Substitutions in a nanobody against a carbonic anhydrase

The target was a carbonic anhydrase from the Microgenomates group.

Target sequence: MSSSSDTFFTSVGCIDGRVQKPIADFGWKKFGAKYPDTITEAGLVGLFSKDHPDKYLIDSLANKIKISLEKHKSKNIVVSGHEDCAGNPVSEEIHKKDIRKTSDLMSLIFPKVSVFPVYIKKINGEWIVEEL

Starting nanobody, numbered sequentially along its chain: QVQLQESGGGLVQAGGSLRLSCTTSGFTNEYVTLSWFRQAPGEEREFVGAIFVSIGFIDYADSVKGRFTISRDNAKNTFYLQMNSLKTEDTAVYYCAAAEIVDLARPIPRKYWGQGTQVTVSS

Modelled complex:
Amino acid sequence: MSSSSDTFFTSVGCIDGRVQKPIADFGWKKFGAKYPDTITEAGLVGLFSKDHPDKYLIDSLANKIKISLEKHKSKNIVVSGHEDCAGNPVSEEIHKKDIRKTSDLMSLIFPKVSVFPVYIKKINGEWIVEEL
Amino acid sequence: QVQLQESGGGLVQAGGSLRLSCTTSGFTNEYVTLSWFRQAPGEEREFVGAIFVSIGFIDYADSVKGRFTISRDNAKNTFYLQMNSLKTEDTAVYYCAAAEIVDLARPIPRKYWGQGTQVTVSS
Repeated sequence: MSSSSDTFFTSVGCIDGRVQKPIADFGWKKFGAKYPDTITEAGLVGLFSKDHPDKYLIDSLANKIKISLEKHKSKNIVVSGHEDCAGNPVSEEIHKKDIRKTSDLMSLIFPKVSVFPVYIKKINGEWIVEEL
Repeated sequence: QVQLQESGGGLVQAGGSLRLSCTTSGFTNEYVTLSWFRQAPGEEREFVGAIFVSIGFIDYADSVKGRFTISRDNAKNTFYLQMNSLKTEDTAVYYCAAAEIVDLARPIPRKYWGQGTQVTVSS
């Protein structure tokens, strides 16, 4: 990095706009990282729970993560799912399993990086991040 | 059946170079991480570097970054570790390893290890 003030983490999760600021705040608080490199698909973590996950989707996701790690020197990946997700409309219990499956895959592809599975749900009007 | 076989180990003086090879066969898809690990006597196995075959993502342990290079020859099904600027602390048995994700819906890897090849770096 030519500038020490630009610090990044890698965010992998749903497109849903309601959770983006909570995720960014989590990365700032936990890592001191100013910016999330934000990589999304609708219901992202549910895509890996299908019997035959789309190969091109997996490769596309992995290439974007590679850029975040190599160009932005991100050392941490946050893998998120959230309540009330149209793209993965499952129970909280199943959603947490999907998040862990996705996180396990990321750890296999990127063994040096730290992967943080999180679930985001609405509590008293606010979207709260729960580490798993 | 997946098979891994290392070769190219030996004795080399500090500052020298050595290339390790790992011949691979039997994978069912390209969701495979090919890795080098090393183990010095009385120590745990230490990650050296890896390539995720599908997208060619390569990563290295900090202790070897800049000195070691991973590459593949797809036509020969061979995975290489080029070791330059060798130090006496690089002395170890080097292992080729693979983690194959056979079913992406259940991403529990099948893990395989080679038998190892000795690298000895003398001062």

All the structures and outcomes here were computed, not measured.

The first candidate carried G56P in the binder's CDR2, where glycine only grazed target K66. Its predicted binding was weaker than that of the starting design, which remained the incumbent, the best design so far. The variant could not be placed on the target with confidence. Proline restricts the backbone, and it may have disturbed the shape of this loop.

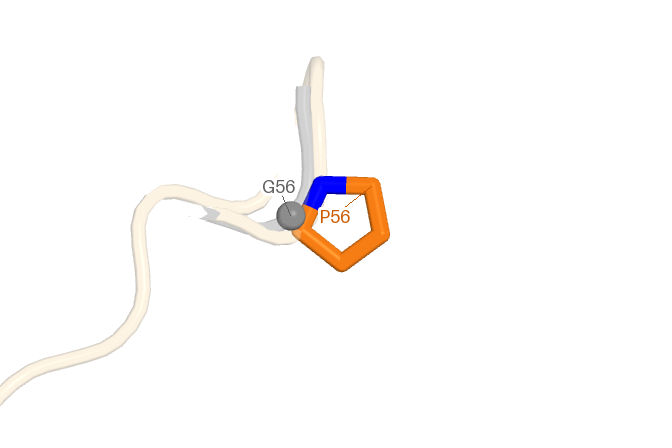
G56P laid onto the earlier pose, with no target residue near enough to draw; close-ups show old side chains in gray, new ones in orange and target residues in blue. Each close-up shows one of several predicted models, with close polar atoms joined by dashes; the text counts only contacts that most of the models share.

Next came E30D+F57Y. In CDR1, E30 had formed a salt bridge with target K55, while F57 in CDR2 lay against target K66, E70 and F110. The pair made the nanobody a stronger predicted binder, and both substitutions were carried forward. D30 kept the salt bridge, and Y57 added target L69 to the old ring's contacts. Elsewhere, binder Y31 gained target I58 and binder A105 lost target D51. Tyrosine's longer reach may have helped, but neither substitution was tested alone.

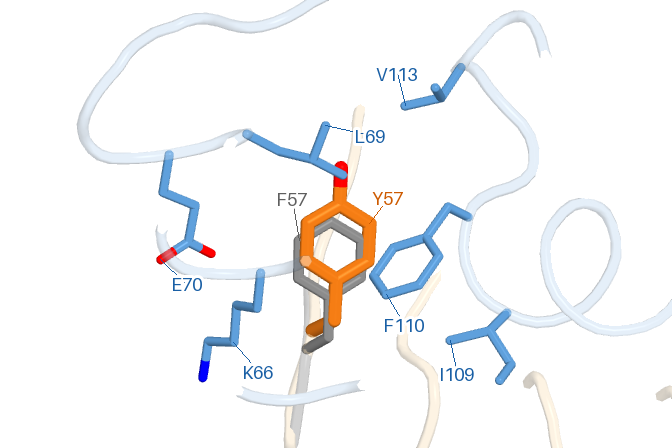
F57Y with target K66, L69, E70 and F110.

In I55H+L104Y, two aliphatic side chains became rings. I55 had touched target D59, A62, N63, K66 and F110, with a backbone hydrogen bond to K66, and L104 in CDR3 had rested on target P53 and I58. With both in place, predicted binding fell sharply. H55 hydrogen-bonded to target N63 but lost K66 and F110. Y104 exchanged target I58 for D51 and made a backbone hydrogen bond to target K101, while binder Y31 lost its hold on target D59. The new polar contacts apparently did not repay those losses.

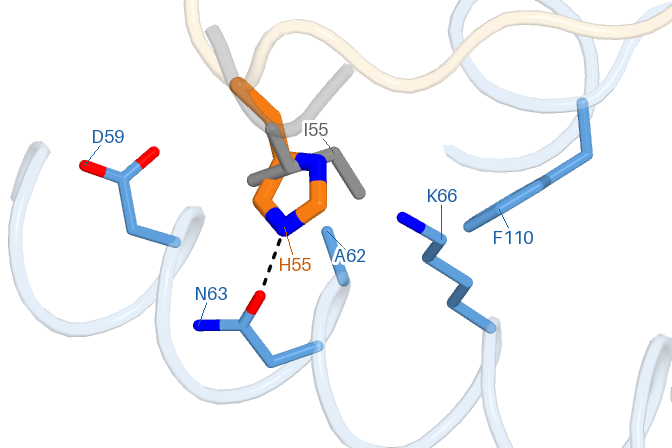
I55H with target D59, A62, N63, K66 and F110.

G56W returned to the glycine at the edge of target K66. Predicted affinity was about the same, and the incumbent stayed. W56 made a backbone hydrogen bond to K66, while binder L104 slipped off target I58. There seemed to be room for a large side chain here, but little for it to grip.

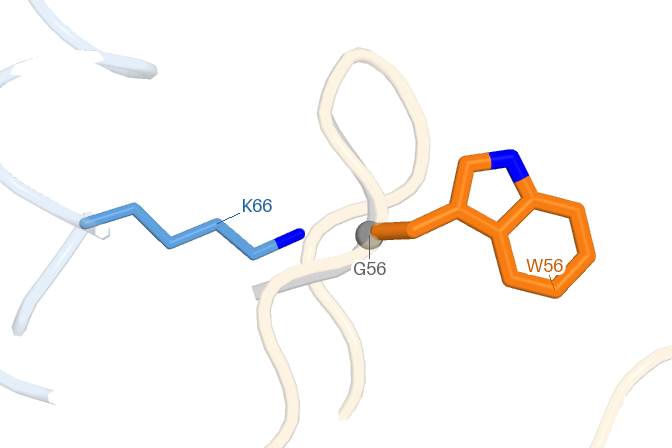
G56W beside target K66.

Y31E+I55Y changed both CDR1 and CDR2. Y31 had touched target K55, I58 and D59 and hydrogen-bonded to D59, and I55 had lain along the target helix from D59 to K66. This candidate's modelled binding was far weaker than the incumbent's, and no reliable pose emerged. Glutamate would put a negative charge near target D59, and tyrosine might crowd the helix, so either could have been responsible.

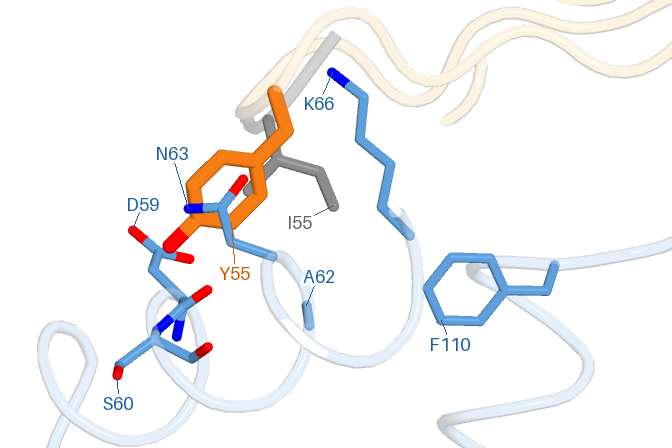
I55Y laid onto the earlier pose, with target D59, A62, N63, K66 and F110.

Y57R replaced the ring that sat against target K66, L69, E70 and F110. It left the nanobody a far weaker predicted binder. Yet arginine still touched K66, L69 and F110 and formed a salt bridge with E70, although binder L104 lost target I58. The contacts alone did not explain so large a drop. Perhaps a flat aromatic ring suited this partly nonpolar patch better than a flexible cation beside a lysine.

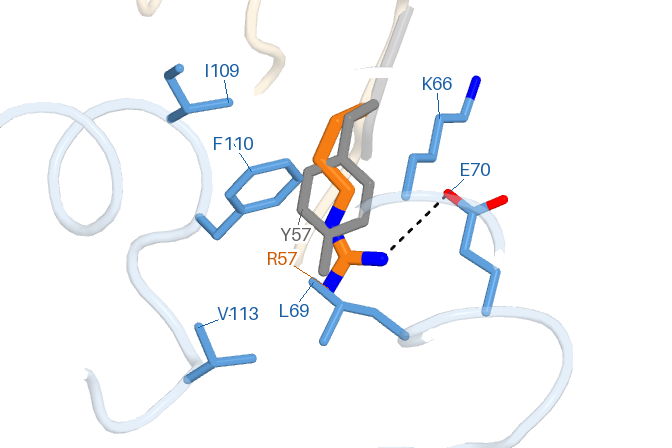
Y57R with target K66, L69, E70 and F110.

L104R put a charge where leucine had met target P53 and I58. With it in place, predicted binding stayed roughly level, and leucine was retained. The pose shifted, and R104 hydrogen-bonded to the target backbone at F48, K50 and K101 while touching S49 and D51. Binder Y31 moved from target K55 and D59 to P53. This looked like an even trade between different sets of contacts.

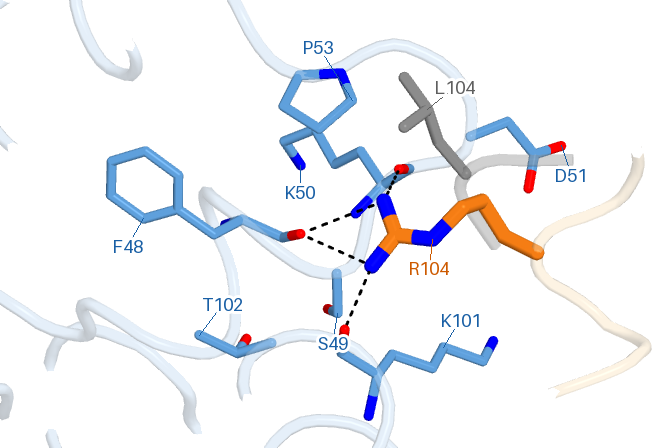
L104R, with the old binder laid onto the new pose, near target F48, S49, K50, D51, P53 and K101.

I55Y+Y57D altered the CDR2 residues that shared target K66 and F110, with I55 also reaching A62 and N63, and Y57 reaching L69 and E70. Predicted affinity worsened greatly, and the binder's placement was uncertain. Aspartate removed the ring and would bring an acid near target E70, a plausible penalty, though the added bulk at binder position 55 could also have mattered.

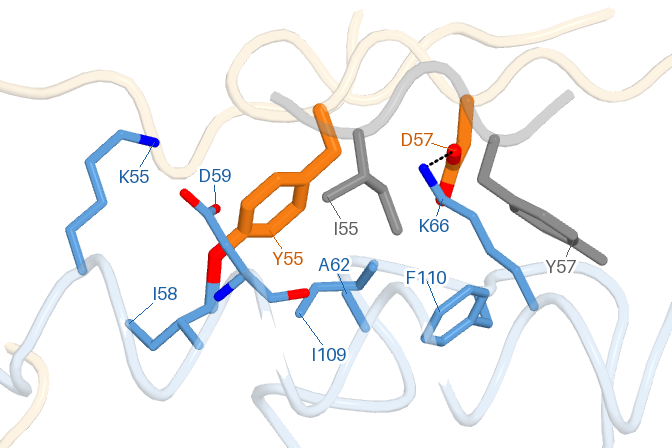
I55Y+Y57D with target K55, I58, D59, A62, K66, I109 and F110.

D30E+Y57S lengthened the acid paired with target K55 and shrank the residue covering target L69 and F110. Binding was predicted to be much weaker than the incumbent's, with no trustworthy pose. Glutamate had made the same salt bridge in the starting design, so the missing ring was the likelier cause.

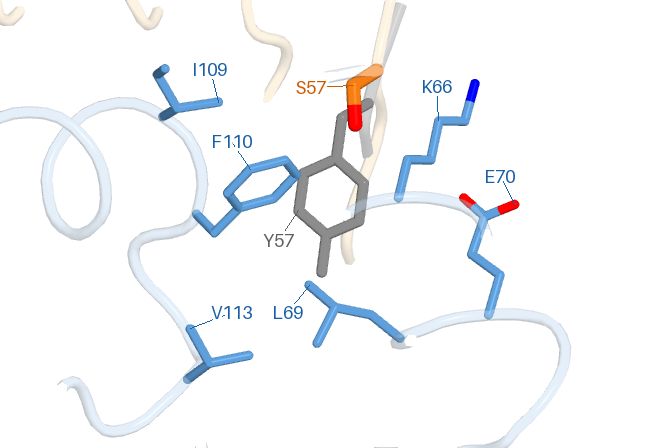
Y57S with target K66, L69, E70 and F110.

D30I+Y57D involved the same positions, putting a hydrocarbon in place of target K55's acidic partner and an acid in place of the ring beside target E70. Together they rendered the binder far less potent in predicted binding. Again there was no dependable pose to inspect. Isoleucine cannot form a salt bridge and aspartate offers little nonpolar surface, so both sites may have suffered.

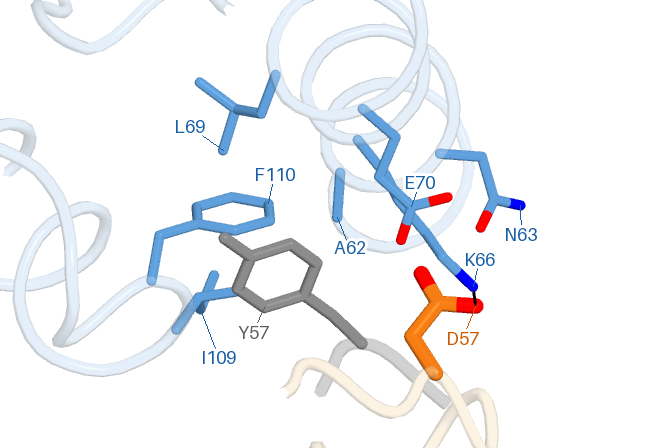
Y57D with target A62, N63, K66, L69, E70 and F110.

G56F+Y57G in effect moved a ring back by one residue, from the position against target K66, L69, E70 and F110 to the one that merely brushed K66. With this arrangement, computed binding fell steeply, and the model could not settle on a pose. A ring at binder position 56 apparently could not stand in for one at 57.

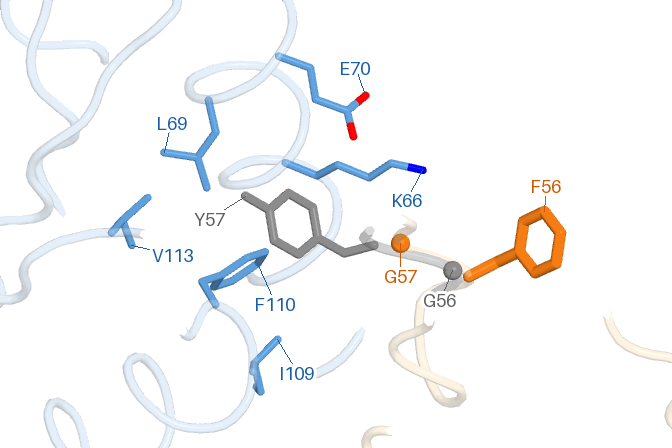
G56F+Y57G with target K66, L69, E70 and F110.

I55V trimmed a carbon from the side chain touching target D59, A62, N63, K66 and F110. Predicted affinity worsened. Valine kept A62, N63 and the backbone hydrogen bond to K66, but no longer nestled against D59, K66 or F110. Binder Y31 also lost its packing against target D59. Taken with the histidine and tyrosine candidates, this suggested a site fitted to isoleucine's size and shape.

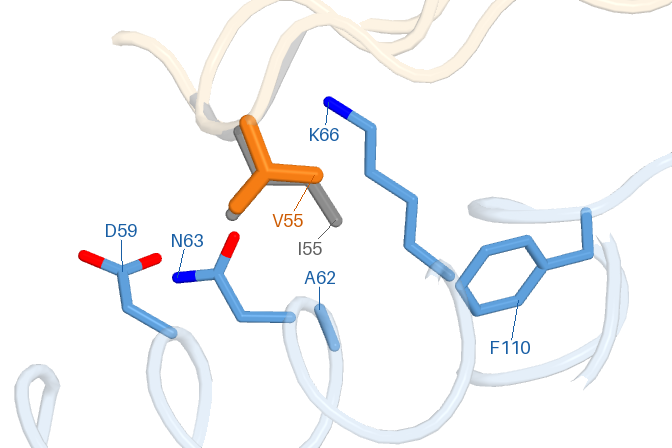
I55V with target D59, A62, N63, K66 and F110.

T33R changed a CDR1 threonine that made only glancing contact with target L108. This candidate's predicted binding was stronger than the incumbent's, and it took over, with D30 and Y57 retained. R33 lay against target P111, in a loop just beyond the helix carrying L108. No salt bridge appeared, so the benefit probably came from arginine's reach.

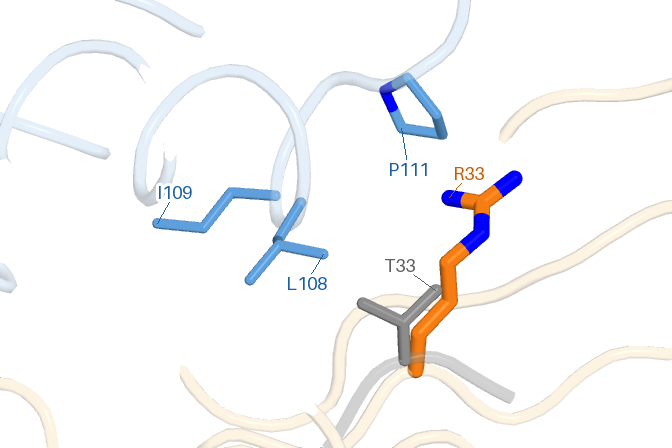
T33R with target L108, I109 and P111.

On that background came Y31F+I55V. Y31 had contacted target I58 and D59, hydrogen-bonding to the latter, and I55 had touched target A62, N63 and F110, with its backbone bonded to K66. The pair made the nanobody a much poorer predicted binder. F31 kept target I58 and gained L105 but lost D59, while V55 touched only target D59 and A62. The drop exceeded that of I55V alone on the earlier incumbent, which hinted that the tyrosine hydroxyl mattered, although Y31F was never isolated.

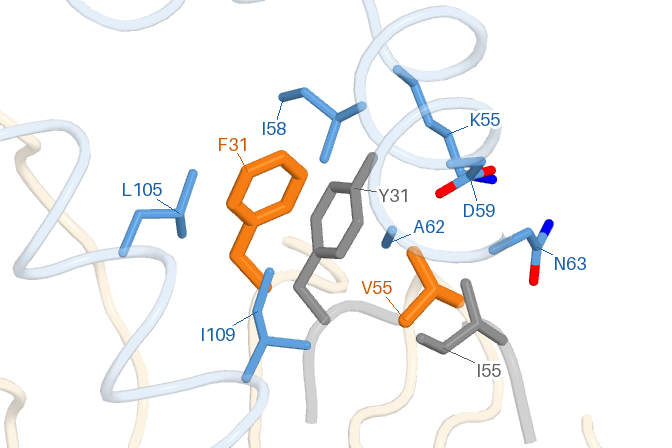
Y31F+I55V with target I58, D59, A62, N63 and L105.

P107L+P109V replaced two CDR3 prolines, which had rested on target L105 and L108 respectively. With both in place, predicted binding rose, and this candidate became the incumbent. L107 kept target L105 and extended to K101 and D104, while V109 stayed on L108. Binder Y31 gained a hydrogen bond to the backbone of target K55, and the backbone of binder A105 bonded to target K101. Broader coverage of the helix or a less constrained loop might explain the gain, which could be credited only to the pair.

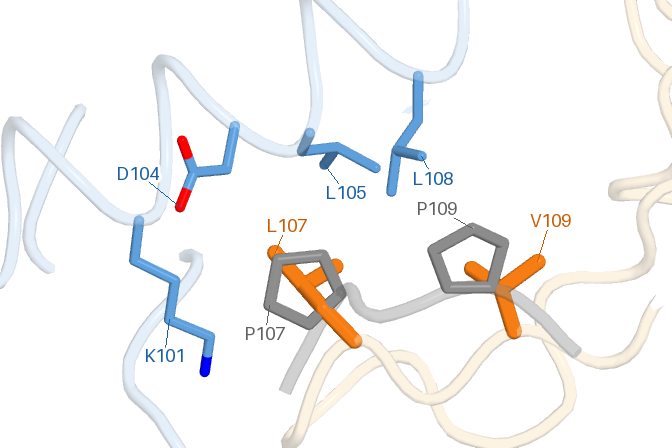
P107L+P109V with target K101, D104, L105 and L108.

The best design overall therefore carried E30D+T33R+F57Y+P107L+P109V. It was predicted to bind far better than the starting nanobody, and its interface was modelled with confidence.

Final sequence: QVQLQESGGGLVQAGGSLRLSCTTSGFTNDYVRLSWFRQAPGEEREFVGAIFVSIGYIDYADSVKGRFTISRDNAKNTFYLQMNSLKTEDTAVYYCAAAEIVDLARLIVRKYWGQGTQVTVSS

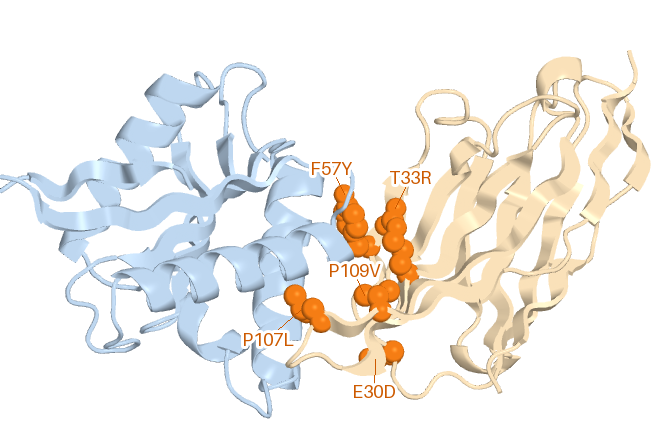
The final complex, with the target in pale blue, the binder in pale orange and side chains that differ from the start as orange spheres.

So what did this target want from a binder? In CDR2, the predictions favored isoleucine at 55, fitted against target A62, N63 and F110, and an aromatic ring at 57, with tyrosine covering target K66, L69, E70 and F110. In CDR1, they favored an acid at 30 for target K55, tyrosine at 31 for target I58 and D59, and a long side chain, arginine, at 33 to reach target P111. In CDR3, they favored leucine at 107 together with valine at 109, lying along the target helix from K101 to L108.

The predictions were indifferent to tryptophan at binder position 56 and arginine at 104. They argued against proline at 56 and a shorter side chain at 55, and, from paired substitutions only, against rings at 55 or replacing binder Y31. Most consistently, they argued against giving up the ring at binder position 57, even in exchange for a salt bridge.